# Nanobody variants against a type IV pilus biogenesis protein

The target is a type IV pilus biogenesis protein from Rhodobacterales, possibly a single domain of it. The site is formed mainly by β-strands, where exposed hydrophobic side chains lie near several arginines, with loops at the margins. The binder is a 124-residue nanobody (VHH).

Target sequence: MSDTPATVARSATRPAQFSRRETILLGVFGSEEARQALIRLPDGRTARVTRGTRIGRDHVVSIDADRIALARNGRSRWIEIPGD

Starting nanobody sequence: EVQLVESGGGVVQPGGSLRLSCAASGFTVSSFDMYWYRQAAGIERELIASIFSSGNLFYVDSVKGRFTISRDNSENTMYLQMNSLRAEDTGLYYCAAEPPSDSTSYVVIHPDYWGQGTLVTVSS

Structure prediction before any mutation:
């Protein structure tokens, strides 16, 4: 018999490391004119992306120094590096 | 034949330092994209630092400012200098490598070559 409540609490309090269904920004690098980002895909793989890159139904519309913007179906959202 | 051999792990107190080495053979360390991963018990291996063949560096936020990745072409070795170590840094540290991609589009990082790992334990 597993202790399910503690596992749920850890999942709720540990953002990016437990959310495999969300794209996670790991970091941004490169020059301001040629920024790249490392992201973790929902399936757990790590990828390098640039502005314009498609990620499933999303695409990268912007890469700032500490966040990226993804757009899907005319809606956009910012993703920041997870807090640790 | 490509080989990566890590060394330098050990037991240190919180706040301490270690330098990990990743000795490479079968390729020149400056010509590949190279990575440090770590794996804590019960957790999947995570990328923590990269040195790309371009010279660009990447660190995850949890190690930025504390860890420094570098390479020495004359020794054909990549290093990870770890300072201000914390208990959560405990784990098995792997170096990994792959040939660089020229693609400007989406590139999955999938290292072809891995070391066996070196254990770092941070405990008081």
């Amino acid at each position: 018999m597993s202790d399910t409540p503690a596992t749920v609490a850890r999942s709720a309090t540990r953002p990016a490391q437990f959310s495999r269904r969300e794209t996670i920004l790991l970091g941004v690098f490169g020059s301001e004119e040629a920024r790249q980002a490392l992201i973790r895909l929902p399936d757990g793989r790590t990828a390098r992306v640039t502005r314009g890159t498609r990620i499933g139904r999303d695409h990268v519309v912007s890469i700032d120094a500490d966040r990226i913007a993804l757009a899907r179906n005319g809606r956009s959202r910012w993703i920041e590096i997870p807090g640790d | 034949e490509v080989q990566l051999v890590e060394s330098g792990g050990g037991v240190v107190q919180p706040g301490g330092s270690l330098r990990l080495s990743c000795a490479a053979s079968g390729f020149t360390v400056s010509s590949f994209d190279m990575y440090w991963y770590r794996q804590a018990a019960g957790i999947e291996r995570e990328l923590i630092a990269s040195i790309f063949s371009s010279g660009n560096l990447f660190y995850v936020d949890s190690v930025k400012g504390r860890f420094t990745i570098s390479r020495d072409n004359s020794e054909n070795t990549m290093y990870l200098q770890m300072n201000s170590l914390r208990a959560e840094d405990t784990g098995l540290y792997y170096c990994a490598a792959e040939p660089p991609s020229d693609s400007t589009s989406y590139v999955v990082i999938h290292p072809d070559y891995w070391g066996q790992g070196t254990l770092v334990t941070v405990s008081s």

Residues are numbered sequentially along each chain, not by an antibody scheme. All structures and effects on binding described here are computer predictions, with no laboratory measurement behind them.

In the starting model, the nanobody's CDR2 covers a hydrophobic patch around target F29 and L38, while CDR3 runs along the target strand from R45 to R48. In the framework, E44 forms a salt bridge with target R20, and D61 rests against target I81. Each variant is made from, and compared with, the best design so far, called the working design. All swaps are in the nanobody.

## CDR2 and the hydrophobic patch

The first variant combines S50Y and F58H. S50 only grazes target L38, whereas F58 lies across target L26, G27, F29 and L38. The modelled interaction gets much weaker, and the pair is dropped. The nanobody cannot be placed with confidence, so its new contacts are unknown. A bulky tyrosine may crowd the interface and a polar histidine may suit the patch poorly, but the two effects cannot be separated.

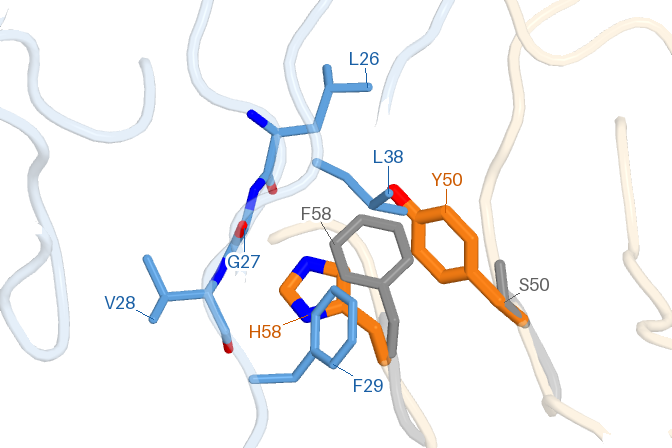
S50Y and F58H, laid onto the working design's pose near target L26, G27, F29 and L38, with old side chains in gray, new ones in orange and target residues in blue. These views use one predicted model apiece and draw its polar contacts as dashes; the text counts only contacts that most of the models share.

F52Y adds a hydroxyl to a ring that contacts target F29, L38 and R48. The result is a weaker modelled interaction, so F52 stays. No reliable pose emerges. One possibility is that the hydroxyl becomes partly buried without a hydrogen-bond partner to make up for the water it loses.

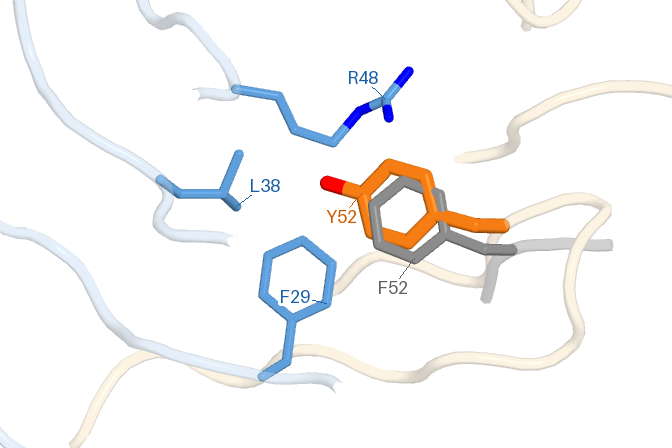
F52Y beside target F29, L38 and R48.

L57I moves the branch point of a side chain that just reaches target F29. The modelled interaction is essentially unchanged, and the working design keeps L57. Isoleucine makes the same marginal contact, which suggests that the difference in shape matters little at this edge of the patch.

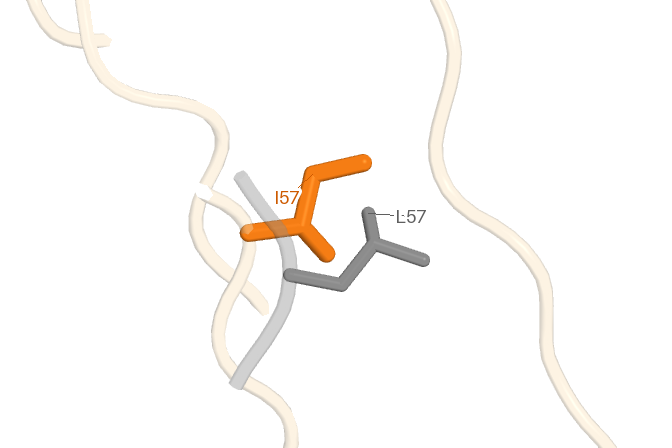
L57I, with no target residue near enough to be drawn.

F58L puts a smaller aliphatic side chain in place of the ring covering target L26, G27, F29 and L38. This weakens the modelled interaction and is not kept. The variant's placement is uncertain, but since leucine is also hydrophobic, the patch probably favors the broad, flat surface of phenylalanine.

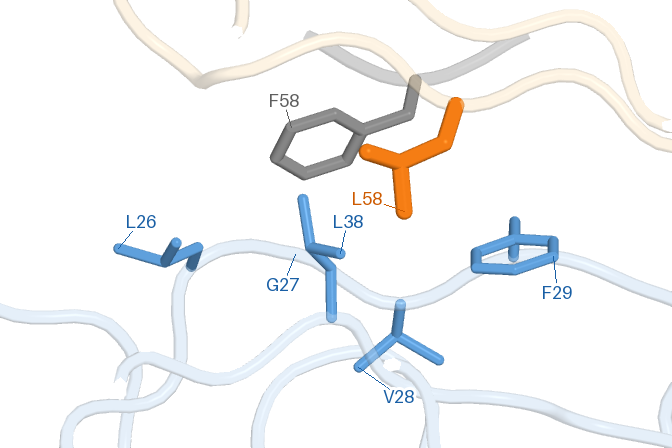
F58L with target L26, G27, V28, F29 and L38.

## CDR3 near target T53

The next variant pairs T104K with Y106T. T104 lightly brushes target T50, while Y106 sits against target L41, A47 and T53 and hydrogen-bonds to R45. The modelled interaction holds about level, and neither swap is carried forward. K104 makes a backbone hydrogen bond to target T53, and T106 contacts target V49 and hydrogen-bonds to the backbone of R54. These contacts may offset those lost with the tyrosine.

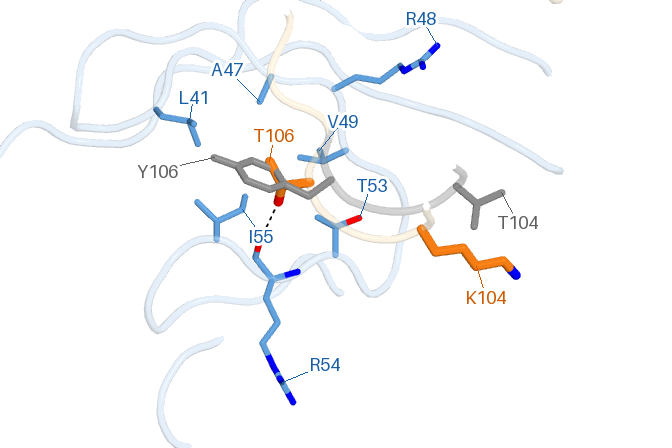
T104K and Y106T among target residues including L41, A47, V49, T53 and R54.

## CDR2 around target L38

S50W replaces the small serine at the fringe of target L38 with the largest side chain. The modelled interaction weakens sharply, and S50 remains. Although there is no dependable pose to inspect, both variants with an aromatic residue here fare badly, suggesting that the position has little spare room.

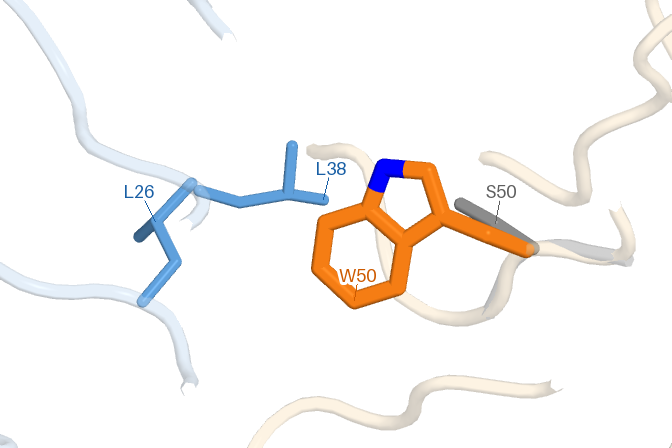
S50W, laid onto the working design's pose beside target L26 and L38.

F52L and F58K change both CDR2 phenylalanines. The two rings share target F29 and L38, with F52 also reaching target R48 and F58 reaching target L26 and G27. A much weaker modelled interaction follows, and the variant is set aside. The prediction settles on no clear arrangement. Lost aromatic surface and a charge facing the hydrophobic patch are both plausible causes, though each swap's share is unknown.

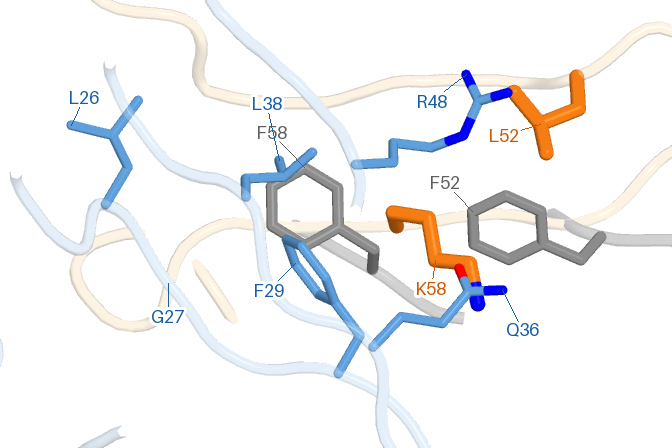
F52L and F58K with target L26, G27, F29, Q36, L38 and R48.

## The strand carrying target R48 and the adjoining patch

S101N and S105G replace two CDR3 serines, each in only faint contact with target R48. The modelled interaction gets stronger, and this variant becomes the working design. N101 makes a backbone hydrogen bond to target R48, G105 makes one to target T50, and nanobody V107 now leans against target R48. Glycine permits backbone angles that serine disfavors, so the loop may settle more closely on the target, but neither swap is tested alone.

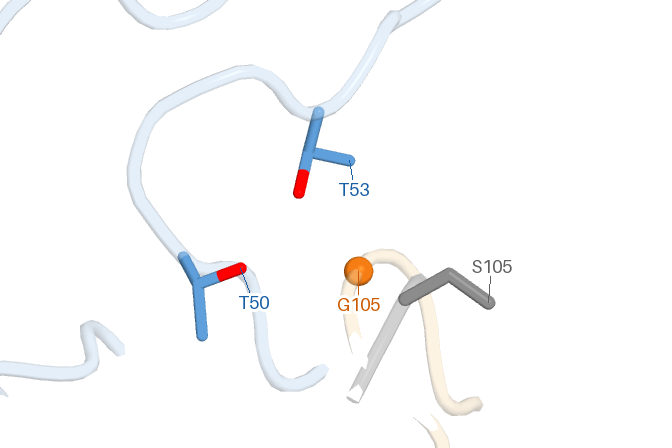
S105G near target T50 and T53.

F58V comes together with V107T. F58 covers the patch of target L26, G27, F29 and L38, and V107 both contacts target R48 and shares a backbone-to-backbone hydrogen bond with it. The modelled interaction is weaker, so both swaps are discarded. The pose is too uncertain to give contacts. Losing the ring at 58 is a likely contributor, given F58L, and the more polar threonine at 107 may add a cost.

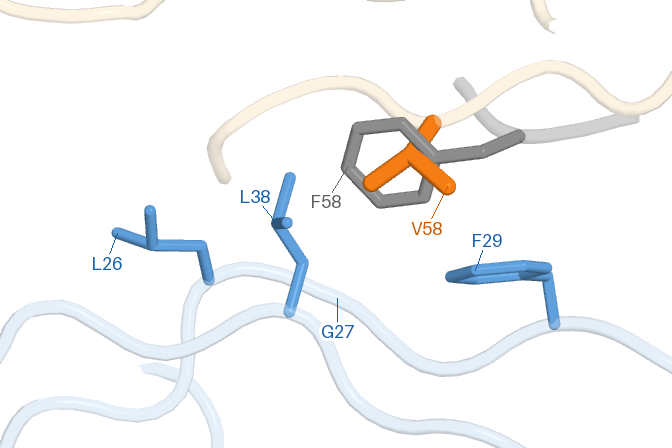
F58V with target L26, G27, F29 and L38.

I109Y enlarges a CDR3 residue that nestles against target L38, T46 and R48 and pairs its backbone with that of target T46. The swap greatly weakens the modelled interaction, and I109 is retained. No trustworthy pose results. Tyrosine may be too long for this space, and accommodating it could pull the paired backbones apart.

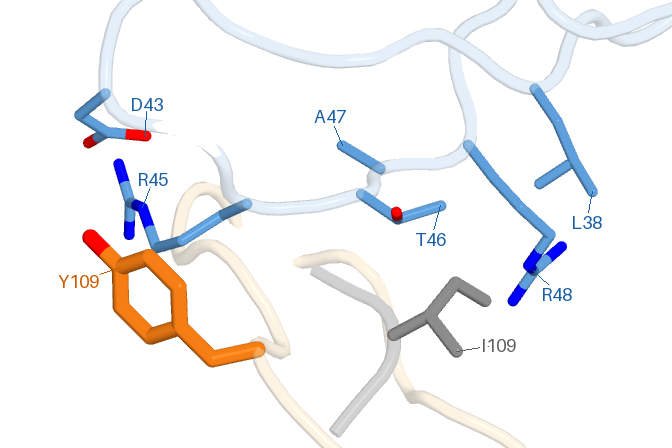
I109Y, laid onto the working design's pose near target residues including L38, T46 and R48.

## CDR3 along target R45 to T53

Y106K and V108I alter two neighbors of target R45. Y106 hydrogen-bonds to that arginine and contacts target L41, A47 and T53, while V108 rests against it. Together they strengthen the modelled interaction, and both enter the working design. I108 keeps the contact with target R45. K106 lies against target L41 and A47, but brings its positive charge close to the arginine. The extra nonpolar surface of isoleucine may outweigh that repulsion, although the pair does not isolate either effect.

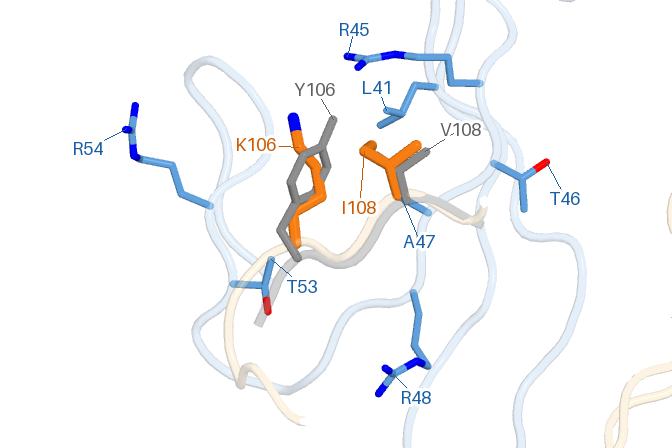
Y106K and V108I with target residues including L41, R45, A47 and T53.

N101S and I108V return two positions to their starting residues. N101 has a backbone hydrogen bond to target R48, and I108 contacts target R45. The modelled interaction becomes much weaker, so N101 and I108 stay. V108 still meets target R45, but S101 scarcely reaches target R48, which gains a salt bridge with nanobody D33. F58 loses its contact with target F29, and K106 is no longer close to target L41 or R45. These scattered changes suggest that at least one of the replaced residues helps seat the wider interface.

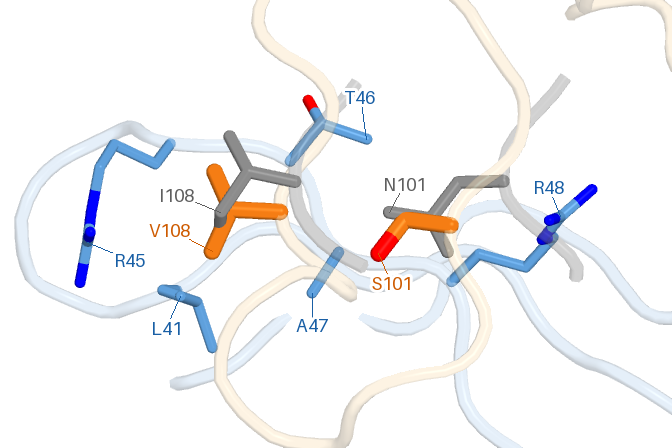
N101S and I108V with target L41, R45, T46, A47 and R48.

V107I adds one carbon to the residue that lies against target R48 and pairs with its backbone. There is no appreciable change in the modelled interaction, and V107 is kept. Isoleucine preserves both contacts, so the added carbon appears to be tolerated without contributing much.

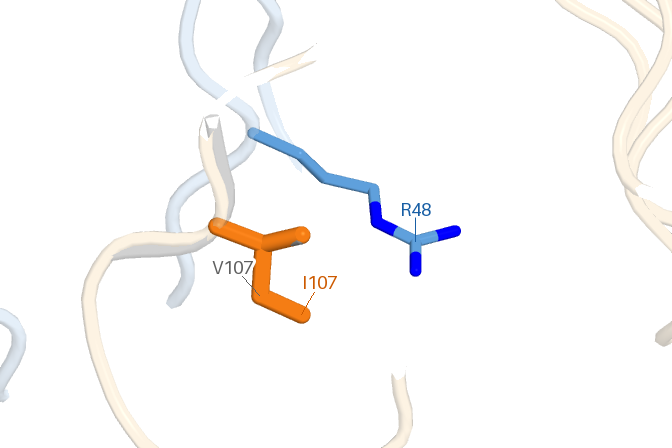
V107I beside target R48.

D102P changes a CDR3 residue with no consistent contact with the target. The modelled interaction comes out stronger, and P102 joins the working design. Proline makes no lasting contact either, so the contacts do not explain the gain. Its ring restricts the backbone and might favor the loop's bound shape.

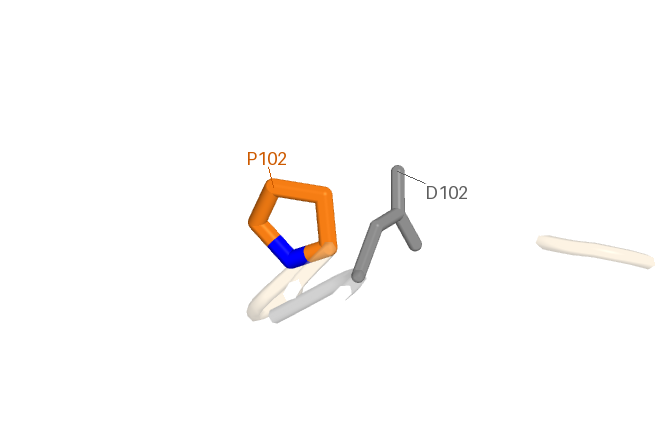
D102P, with no target residue within drawing distance.

K106L removes a positive charge near target R45, at a position that now touches target A47 and T53. This gives a stronger modelled interaction, and L106 is adopted. Leucine keeps both contacts. Elsewhere, nanobody S103 gains a backbone hydrogen bond to target R48 and I109 reaches target A47, while F52 loses touch with target R48. The likely benefit is that leucine supplies nonpolar surface without repelling the arginine.

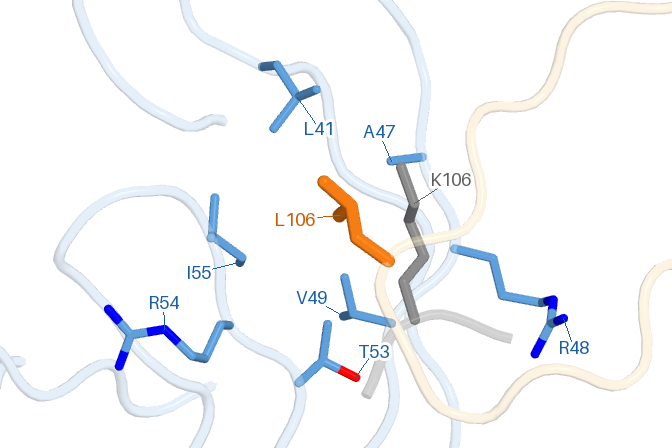
K106L among target residues including L41, A47, V49 and T53.

L106W places a large indole ring where leucine meets target A47 and T53. The modelled interaction gets far weaker, and the working design keeps L106. Tryptophan retains those contacts and adds target L41 and V49. However, N101 loses its backbone hydrogen bond to target R48, and T104 loses those to target T50 and T53, although P102 gains one to target R48. The ring probably displaces the neighboring loop, at a cost that its wider contact does not repay.

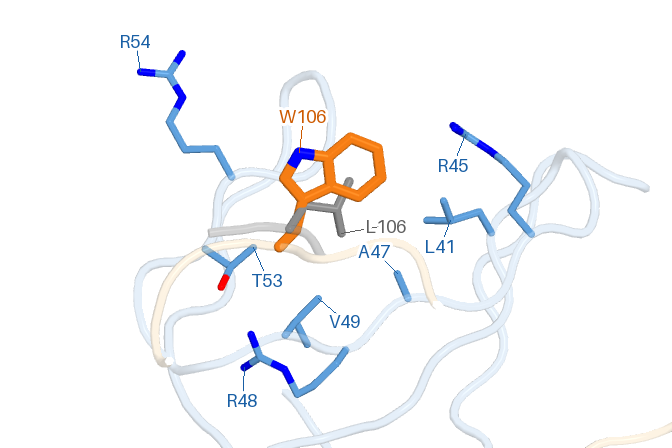
L106W among target residues including L41, A47, R48, V49 and T53.

## The whole interface

The best design overall is the working design after K106L. It differs from the start by S101N, D102P, S105G, Y106L and V108I, all in CDR3. Its modelled interaction is much stronger than that of the starting design, and its interface is predicted with confidence.

Final nanobody sequence: EVQLVESGGGVVQPGGSLRLSCAASGFTVSSFDMYWYRQAAGIERELIASIFSSGNLFYVDSVKGRFTISRDNSENTMYLQMNSLRAEDTGLYYCAAEPPNPSTGLVIIHPDYWGQGTLVTVSS

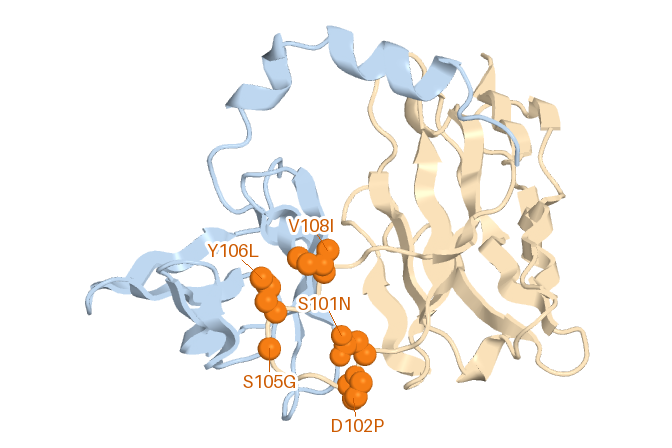
The final complex, with the target in pale blue, the nanobody in pale orange and side chains that differ from the start as orange spheres.

The predictions favor a binder that covers the hydrophobic patch with aromatic rings and pairs its CDR3 backbone with the adjoining strand. In CDR2, phenylalanine is preferred at 58, over target L26, G27, F29 and L38, and at 52, against target F29. Nanobody N56 also meets target F29 and D61 meets target I81, though neither position is varied.

In CDR3, V107 and I109 form backbone-to-backbone hydrogen bonds with target R48 and T46, respectively. Branched aliphatic side chains are favored along this stretch: leucine at 106 against target A47 and T53, valine or isoleucine at 107, and isoleucine at 109. Isoleucine at 108, against target R45, is supported only by paired swaps, as are N101 and G105. Proline is favored at 102, within a loop whose residues 101, 103 and 104 make backbone hydrogen bonds to target R48, T50 and T53.

The predictions disfavor large aromatic residues at nanobody positions 50 and 109, tyrosine at 52, and every variant tried that gives up F58. At 106, lysine does less well than leucine, probably because of target R45 nearby, and tryptophan does far worse. Added side-chain contact there appears to be worth less than the loop's backbone hydrogen bonds.